# Swapping residues in a nanobody against a VOC family protein

The target is a bacterial protein of the vicinal oxygen chelate (VOC) family. The site considered here consists mainly of beta strands and neighboring loops.

Target sequence: MACDRIDHIAIPVSDVAQAVSWYRQQFRCAVTYEDATWAMLEFANLRLAFVLPEQHPPHIAFRHPQAATFGPLKTHRDGTRSCYTSDIAGNVIEMLQDEPVN

Starting nanobody: QVQLVESGGGLAQAGGSLRLSCAASGRTDSIDYMAWFRQPPGKEREFVAAGSVNMKNRYYADSVKGRFTISRDNAKNTVYLQMNSLKPEDTAVYYCAAIADDDDYSHGAEFYWGQGTQVTVSS

Backbone model:
């Protein structure tokens, strides 16, 4: 049975640069994006983001074959399509449409 | 850019009801998710209720479950919080929040916040 994929996890931090520095000291990972309010690290199996939670919602992003059932999808510059919703416990989640990139 | 304006706050007696409104304007087509938070006197802001833009997924903090209901009027881009069986501990400034994906990057959703509306519940 092939399991579905988690695309990325965004966790709350109080200082993005400090979090990036700390994680890069502990782990071998690449910084693929960073500004004052959020950053993205690439690990072998997952992407990990840090966010200032008052500006960007902490969330888990899943790839889903029918993401549009959760809401209207938005198309981003990289061709991905997604929407934000929440699970039964109120955690913010992002549903990415699981599709080939054209 | 999304702007949020709360209204409907005020004074209530314990056991009473209030209905809060949050009108959204600007790039409202970017909104995926709307929520209510509250900040009681001397405490940190806490989650109250949330719903996806189509309201198929709705969630409530345990302290308000069964008493508060979130709903939306799509025609007016307005979210409501119906507050029933009010208790003195519901006294707080209530904030409307929206999560909007108006960044072109797939990971860059933004929170937008209203100015807040005071709710005071007397015993």
């Amino acid at each position: 049975m092939a399991c579905d994929r988690i695309d990325h996890i965004a966790i709350p931090v109080s200082d993005v640069a400090q979090a990036v520095s700390w994680y890069r000291q502990q782990f071998r990972c690449a910084v693929t994006y960073e500004d004052a309010t959020w950053a993205m690290l690439e690990f072998a199996n997952l992407r990990l983001a840090f966010v200032l939670p008052e500006q960007h919602p902490p969330h888990i992003a899943f790839r889903h074959p029918q993401a549009a059932t959760f809401g209207p999808l938005k198309t981003h510059r990289d061709g991905t399509r997604s929407c934000y919703t929440s699970d039964i416990a109120g955690n913010v989640i992002e549903m990415l449409q699981d599709e080939p990139v054209n | 850019q999304v702007q949020l304006v709360e209204s409907g706050g005020g004074l209530a007696q314990a056991g009473g009801s209030l209905r809060l409104s949050c009108a959204a304007s600007g790039r409202t087509d970017s909104i995926d998710y709307m929520a209510w938070f509250r900040q009681p006197p001397g405490k940190e802001r806490e989650f109250v209720a949330a719903g996806s833009v189509n309201m198929k997924n709705r969630y409530y903090a345990d302290s308000v479950k069964g008493r508060f209901t979130i709903s939306r009027d799509n025609a007016k881009n307005t979210v409501y919080l119906q507050m029933n069986s009010l208790k003195p501990e519901d006294t707080a400034v209530y904030y409307c929040a929206a999560i909007a994906d108006d960044d072109d990057y797939s990971h860059g959703a933004e929170f937008y916040w209203g100015q807040g509306t005071q709710v005071t519940v007397s015993s």

All structures, and all verdicts on binding, are computed rather than measured. Numbering is sequential along each chain, without an antibody scheme. Each mutant is compared with its parent, the best design so far. Swapped residues are the binder's, and the residues they contact are the target's.

## Aspartate 29 to tyrosine, tyrosine 105 to proline

Problem: The starting design has no reliable pose, so its contacts are unknown. Would these CDR1 and CDR3 swaps be expected to raise or lower binding?

Solution: Lower it, most likely. The mutant also lacks a reliable pose, leaving the cause unclear.

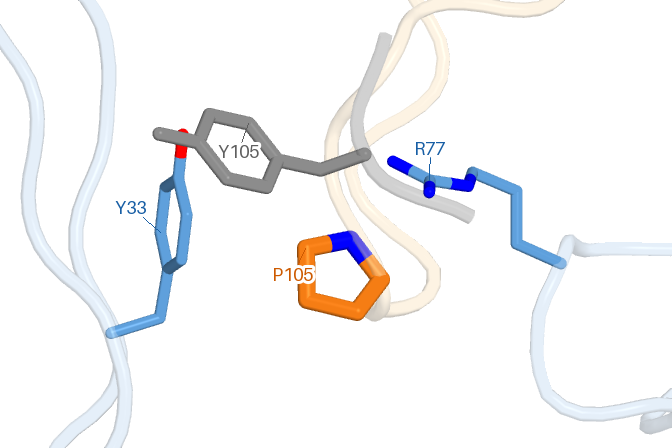
Tyrosine 105 (gray) to proline (orange), with target Tyr33 and Arg77 (blue) and the parent overlaid on the mutant's pose. Throughout, dashed lines are the polar contacts of just the one model drawn; the text goes by what most predictions agree on, which may be fewer bonds.

## Aspartate 101 to isoleucine

Problem: Asp101, in CDR3, has no known partners. Does isoleucine improve binding?

Solution: No, a regression is predicted, with no trustworthy contacts to explain it.

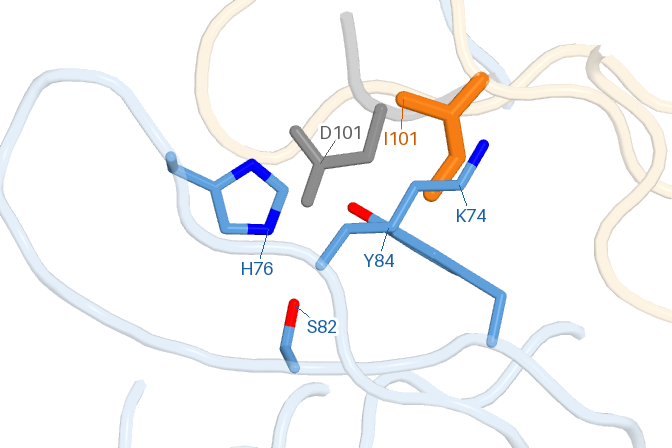
Aspartate 101 to isoleucine, with target Lys74, His76 and Tyr84.

## Valine 53 to alanine

Problem: Claim: trimming this CDR2 residue, whose contacts are unknown, makes a better binder. Agree or disagree?

Solution: Disagree; predicted binding is about equal. The pose stays uncertain, and valine is retained.

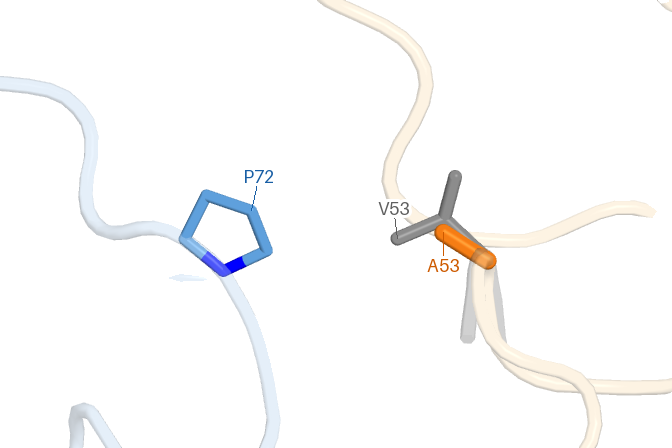
Valine 53 to alanine, with target Pro72.

## Alanine 109 to proline

Problem: Ala109, in CDR3, has no established contacts. What's the verdict on proline?

Solution: Favorable: stronger predicted binding, so the swap is kept. A credible pose emerges, with Pro109 against Pro57, His59 and Tyr84 and its backbone hydrogen-bonded to His56. Proline restricts backbone motion and may hold the loop in a shape that fits.

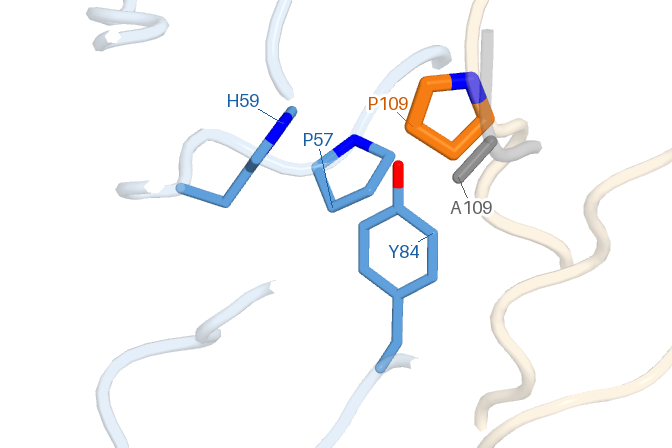
Alanine 109 to proline, with target Pro57, His59 and Tyr84.

## Serine 52 to asparagine

Problem: Ser52, in CDR2, grazes Phe70 and Gly71. What would you anticipate from asparagine?

Solution: Essentially no change in predicted binding, so the parent stays. Asn52 hydrogen-bonds to the Phe70 backbone, perhaps only repaying the cost of shedding water.

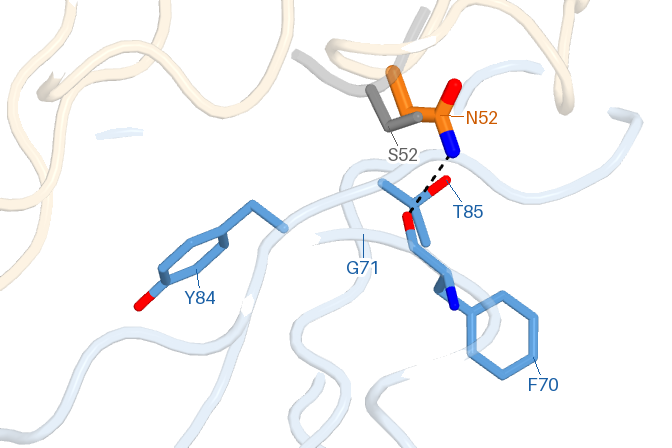
Serine 52 to asparagine, with target Phe70, Gly71 and Thr85.

## Aspartate 32 to glutamine, glycine 108 to proline

Problem: Asp32 (CDR1) rests on Cys83 and Tyr84, while Gly108 (CDR3) brushes Trp38. Should these swaps raise or lower predicted binding?

Solution: Raise it, most likely; both are kept. Gln32 meets Lys74, and Pro108 lies against Trp38 and His56. Binder Asp103 gains a salt bridge to Lys74 and binder Tyr105 gains packing, though binder His107 loses a backbone hydrogen bond to Trp38. Proline suits aromatic surfaces, but neither swap can be credited alone.

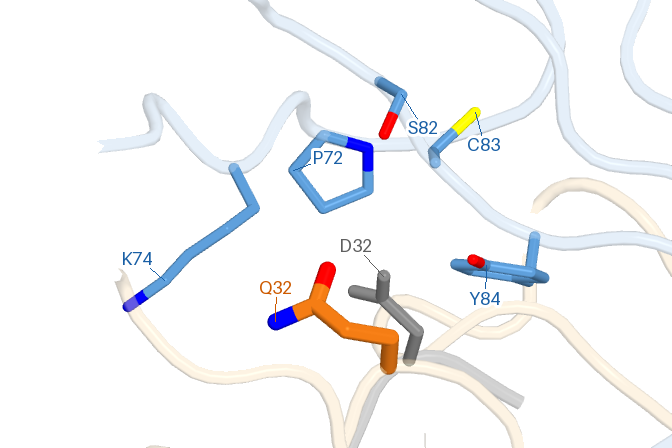
Aspartate 32 to glutamine, with target Lys74, Cys83 and Tyr84.

## Glutamine 32 to histidine, proline 109 to asparagine

Problem: Gln32 touches Lys74; Pro109 engages His56, Pro57, His59 and Tyr84. Is this mutant an improvement?

Solution: No, a large predicted regression, and the pose becomes unreliable. Losing the proline that first settled the pose is the likely cause, although His32 may contribute.

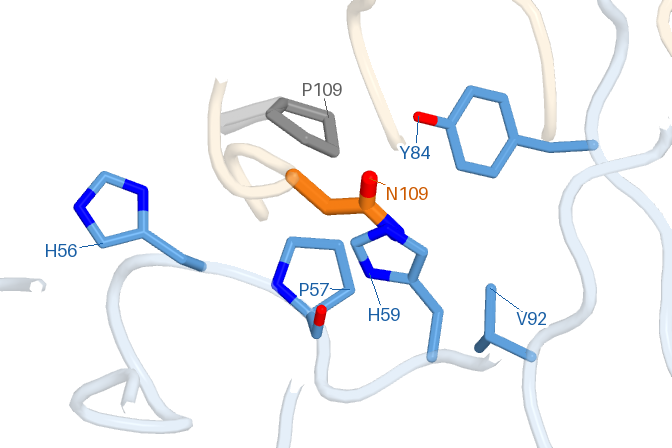
Proline 109 to asparagine, overlaid on the parent's pose, with target His56, Pro57, His59 and Tyr84.

## Aspartate 104 to lysine

Problem: Asp104, in CDR3, forms a salt bridge with Arg77. Claim: lysine improves on the parent. Agree or disagree?

Solution: Disagree; it is predicted to bind worse. Lys104 scarcely reaches Arg77, and binder Tyr105 loses its hold on Glu94. Replacing an attractive pair with two positive charges probably unsettles the loop.

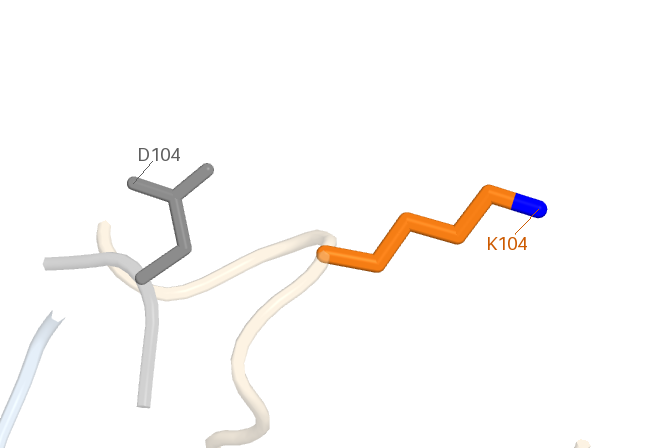
Aspartate 104 to lysine, with the parent overlaid on the mutant's pose and no target residue near enough to draw.

## Tyrosine 105 to leucine, proline 108 to arginine

Problem: Tyr105 nestles among His76, Thr80, Glu94 and Leu96, hydrogen-bonding to Glu94; Pro108 contacts Trp38 and His56. What's the verdict on replacing both?

Solution: Unfavorable: weaker predicted binding. Arg108 keeps those neighbors and adds a salt bridge to Asp35, but Leu105 shifts to target Tyr33, and binder Asp103 releases Lys74 and Arg77. The new bridge apparently cannot offset these losses.

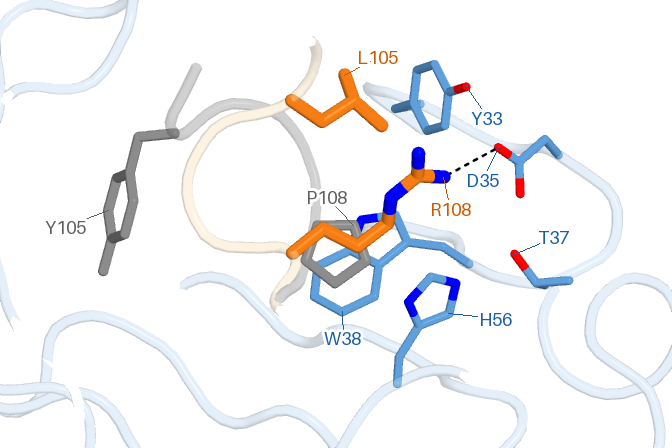
Tyrosine 105 to leucine and proline 108 to arginine, with target Tyr33, Asp35 and Trp38 and the parent overlaid on the mutant's pose.

## Serine 52 to asparagine, asparagine 54 to aspartate

Problem: In CDR2, Ser52 skims Phe70 and Gly71, and Asn54 leans on Pro72. What outcome would you anticipate?

Solution: A predicted improvement; both swaps carry forward. Asn52 hydrogen-bonds to the Phe70 backbone and touches Thr85, while Asp54 stays on Pro72. Binder Gln32 and Tyr33 gain packing against target Tyr84 and Val92, respectively. Since Asn52 alone is neutral in an earlier parent, Asp54 or the combination may be responsible.

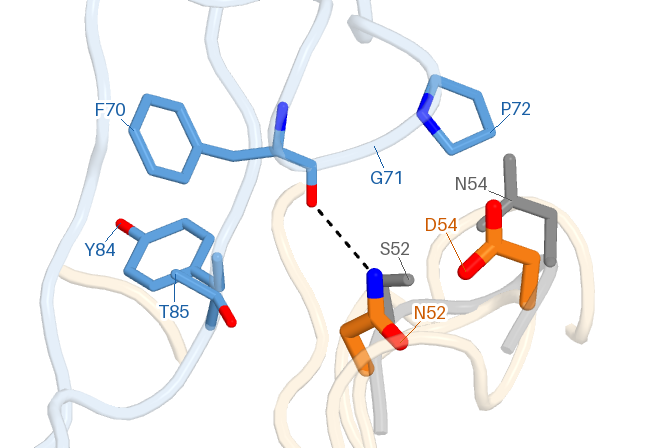
Serine 52 to asparagine and asparagine 54 to aspartate, with target Phe70, Pro72 and Thr85.

## Aspartate 104 to proline

Problem: Asp104 still pairs with Arg77. Would proline be expected to raise or lower binding?

Solution: Lower it, most likely, and sharply. Pro104 meets Arg77 through packing and a backbone hydrogen bond, but the salt bridge disappears, as does that between binder Asp103 and target Lys74. As with lysine, losing the negative charge seems costly.

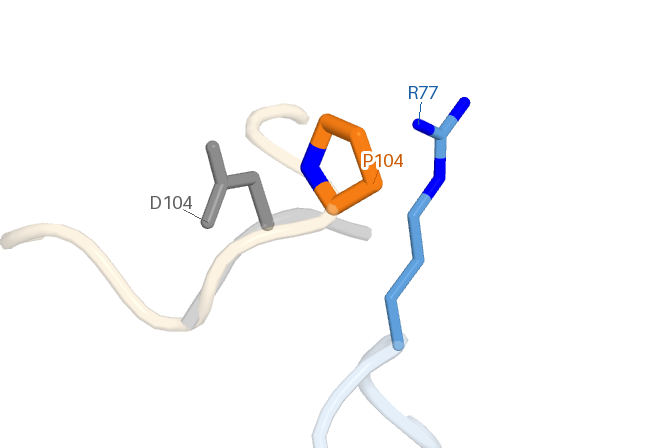
Aspartate 104 to proline, with target Arg77.

## Aspartate 104 to phenylalanine, tyrosine 105 to asparagine

Problem: Asp104 pairs with Arg77, and Tyr105 contacts His76, Thr80, Glu94 and Leu96. Do these swaps improve binding?

Solution: No, a large regression is predicted. Phe104 rests on Arg77 without a salt bridge. Asn105 keeps His76 and hydrogen-bonds to Asp78 but loses the other partners. Lost charge and lost aromatic bulk may both matter.

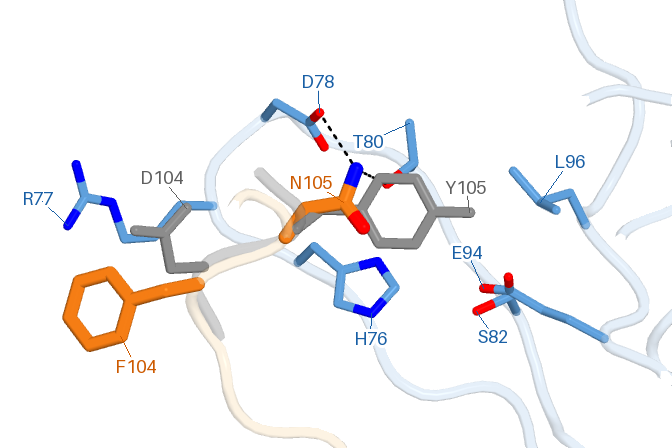
Aspartate 104 to phenylalanine and tyrosine 105 to asparagine, with target His76, Arg77, Asp78 and Glu94.

## Aspartate 101 to tryptophan

Problem: Asp101 touches Lys74, His76 and Tyr84 and hydrogen-bonds to His76, but lies near negatively charged Glu94. Claim: tryptophan makes a better binder. Agree or disagree?

Solution: Disagree; predicted binding is far worse. Trp101 keeps the packing partners without the hydrogen bond, and binder Gln32, Tyr33 and Asn52 lose contacts. Together with the isoleucine mutant, this suggests that a small polar residue fits best.

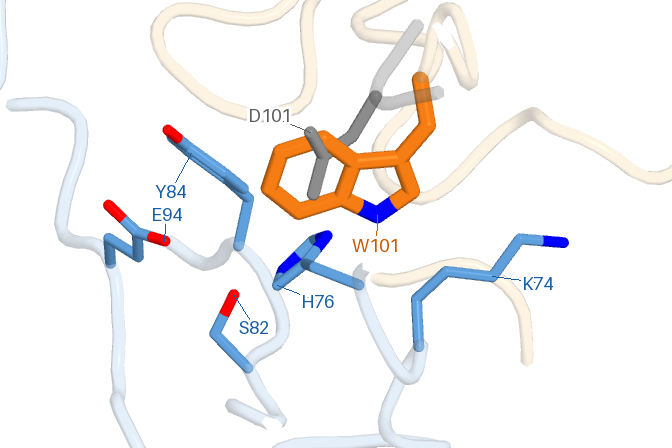
Aspartate 101 to tryptophan, with target Lys74, His76, Tyr84 and Glu94.

## Asparagine 57 to histidine, tyrosine 105 to arginine

Problem: Asn57 (CDR2) hydrogen-bonds to the Phe70 backbone; Tyr105 spans His76, Thr80, Glu94 and Leu96. What's the verdict?

Solution: Unfavorable: weaker predicted binding. His57 touches Phe70 without the hydrogen bond. Arg105 keeps His76 and forms a salt bridge with Glu94, but leaves Thr80 and Leu96. Charge pairing may be a poor substitute for the ring, though either swap could be responsible.

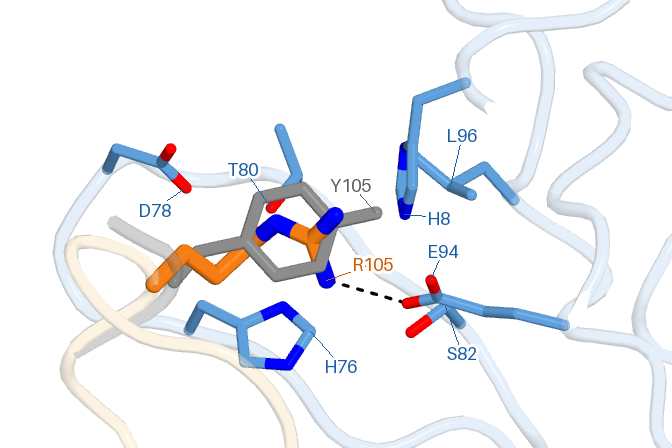
Tyrosine 105 to arginine, with target His76, Thr80, Glu94 and Leu96.

## Glutamate 110 to tyrosine

Problem: Glu110, in CDR3, makes only glancing contact with Gln55, His56 and Pro57. What would you anticipate from tyrosine?

Solution: A predicted improvement, making this the new parent. Tyr110 settles against His56, and aromatic packing plausibly outweighs the contacts that binder Gln32 and Asp101 lose with Lys74.

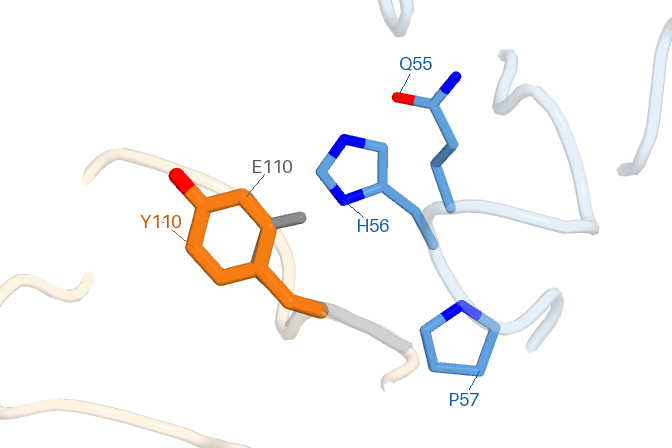
Glutamate 110 to tyrosine, with target Gln55, His56 and Pro57.

## Tyrosine 110 to phenylalanine, phenylalanine 111 to tryptophan

Problem: Tyr110 lies on His56. Phe111 touches Gln55 and Pro57, with a backbone hydrogen bond to Gln55. Would these swaps be expected to raise or lower binding?

Solution: Raise it, most likely; both are kept. The old contacts persist, and Trp111 also reaches target Glu54 and His56. Its larger ring may cover the loop better, although neither swap is tested alone.

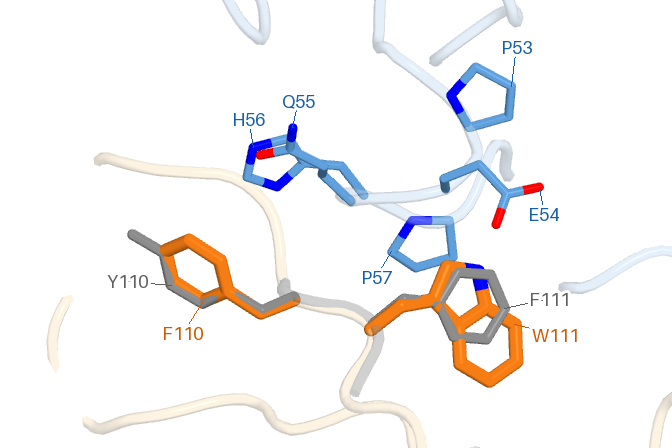
Tyrosine 110 to phenylalanine and phenylalanine 111 to tryptophan, with target Glu54, Gln55, His56 and Pro57.

## What this target wants from a binder

This last mutant is the best overall, predicted to bind far better than the start. It carries Gln32, Asn52, Asp54, Pro108, Pro109, Phe110 and Trp111.

Final sequence: QVQLVESGGGLAQAGGSLRLSCAASGRTDSIQYMAWFRQPPGKEREFVAAGNVDMKNRYYADSVKGRFTISRDNAKNTVYLQMNSLKPEDTAVYYCAAIADDDDYSHPPFWYWGQGTQVTVSS

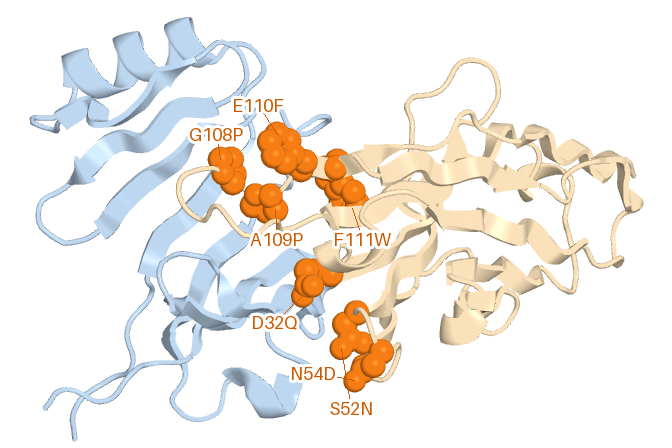
The final complex, with the target pale blue, the binder pale orange and changed side chains as orange spheres.

The predictions favor an interface led by CDR3. Binder Pro109, which helps on its own, and Pro108 fit against the rings of target Trp38, His56, Pro57, His59 and Tyr84. Aromatic residues at binder positions 110 and 111 cover the target loop from Glu54 to Pro57.

Earlier in CDR3, they favor aspartates at 101, 103 and 104, facing target His76, Lys74 and Arg77, respectively. Tyrosine at 105 supplies both packing and a hydrogen bond to target Glu94. In CDR2, the small polar pair Asn52 and Asp54 adds support near target Phe70 and Pro72.

They disfavor bulky hydrophobic residues at 101 and removing the negative charge at 104. Replacing Tyr105 or Pro109 also looks costly, though those replacements come only in double mutants. A new salt bridge or hydrogen bond does not guarantee better predicted binding, especially when it displaces existing contacts.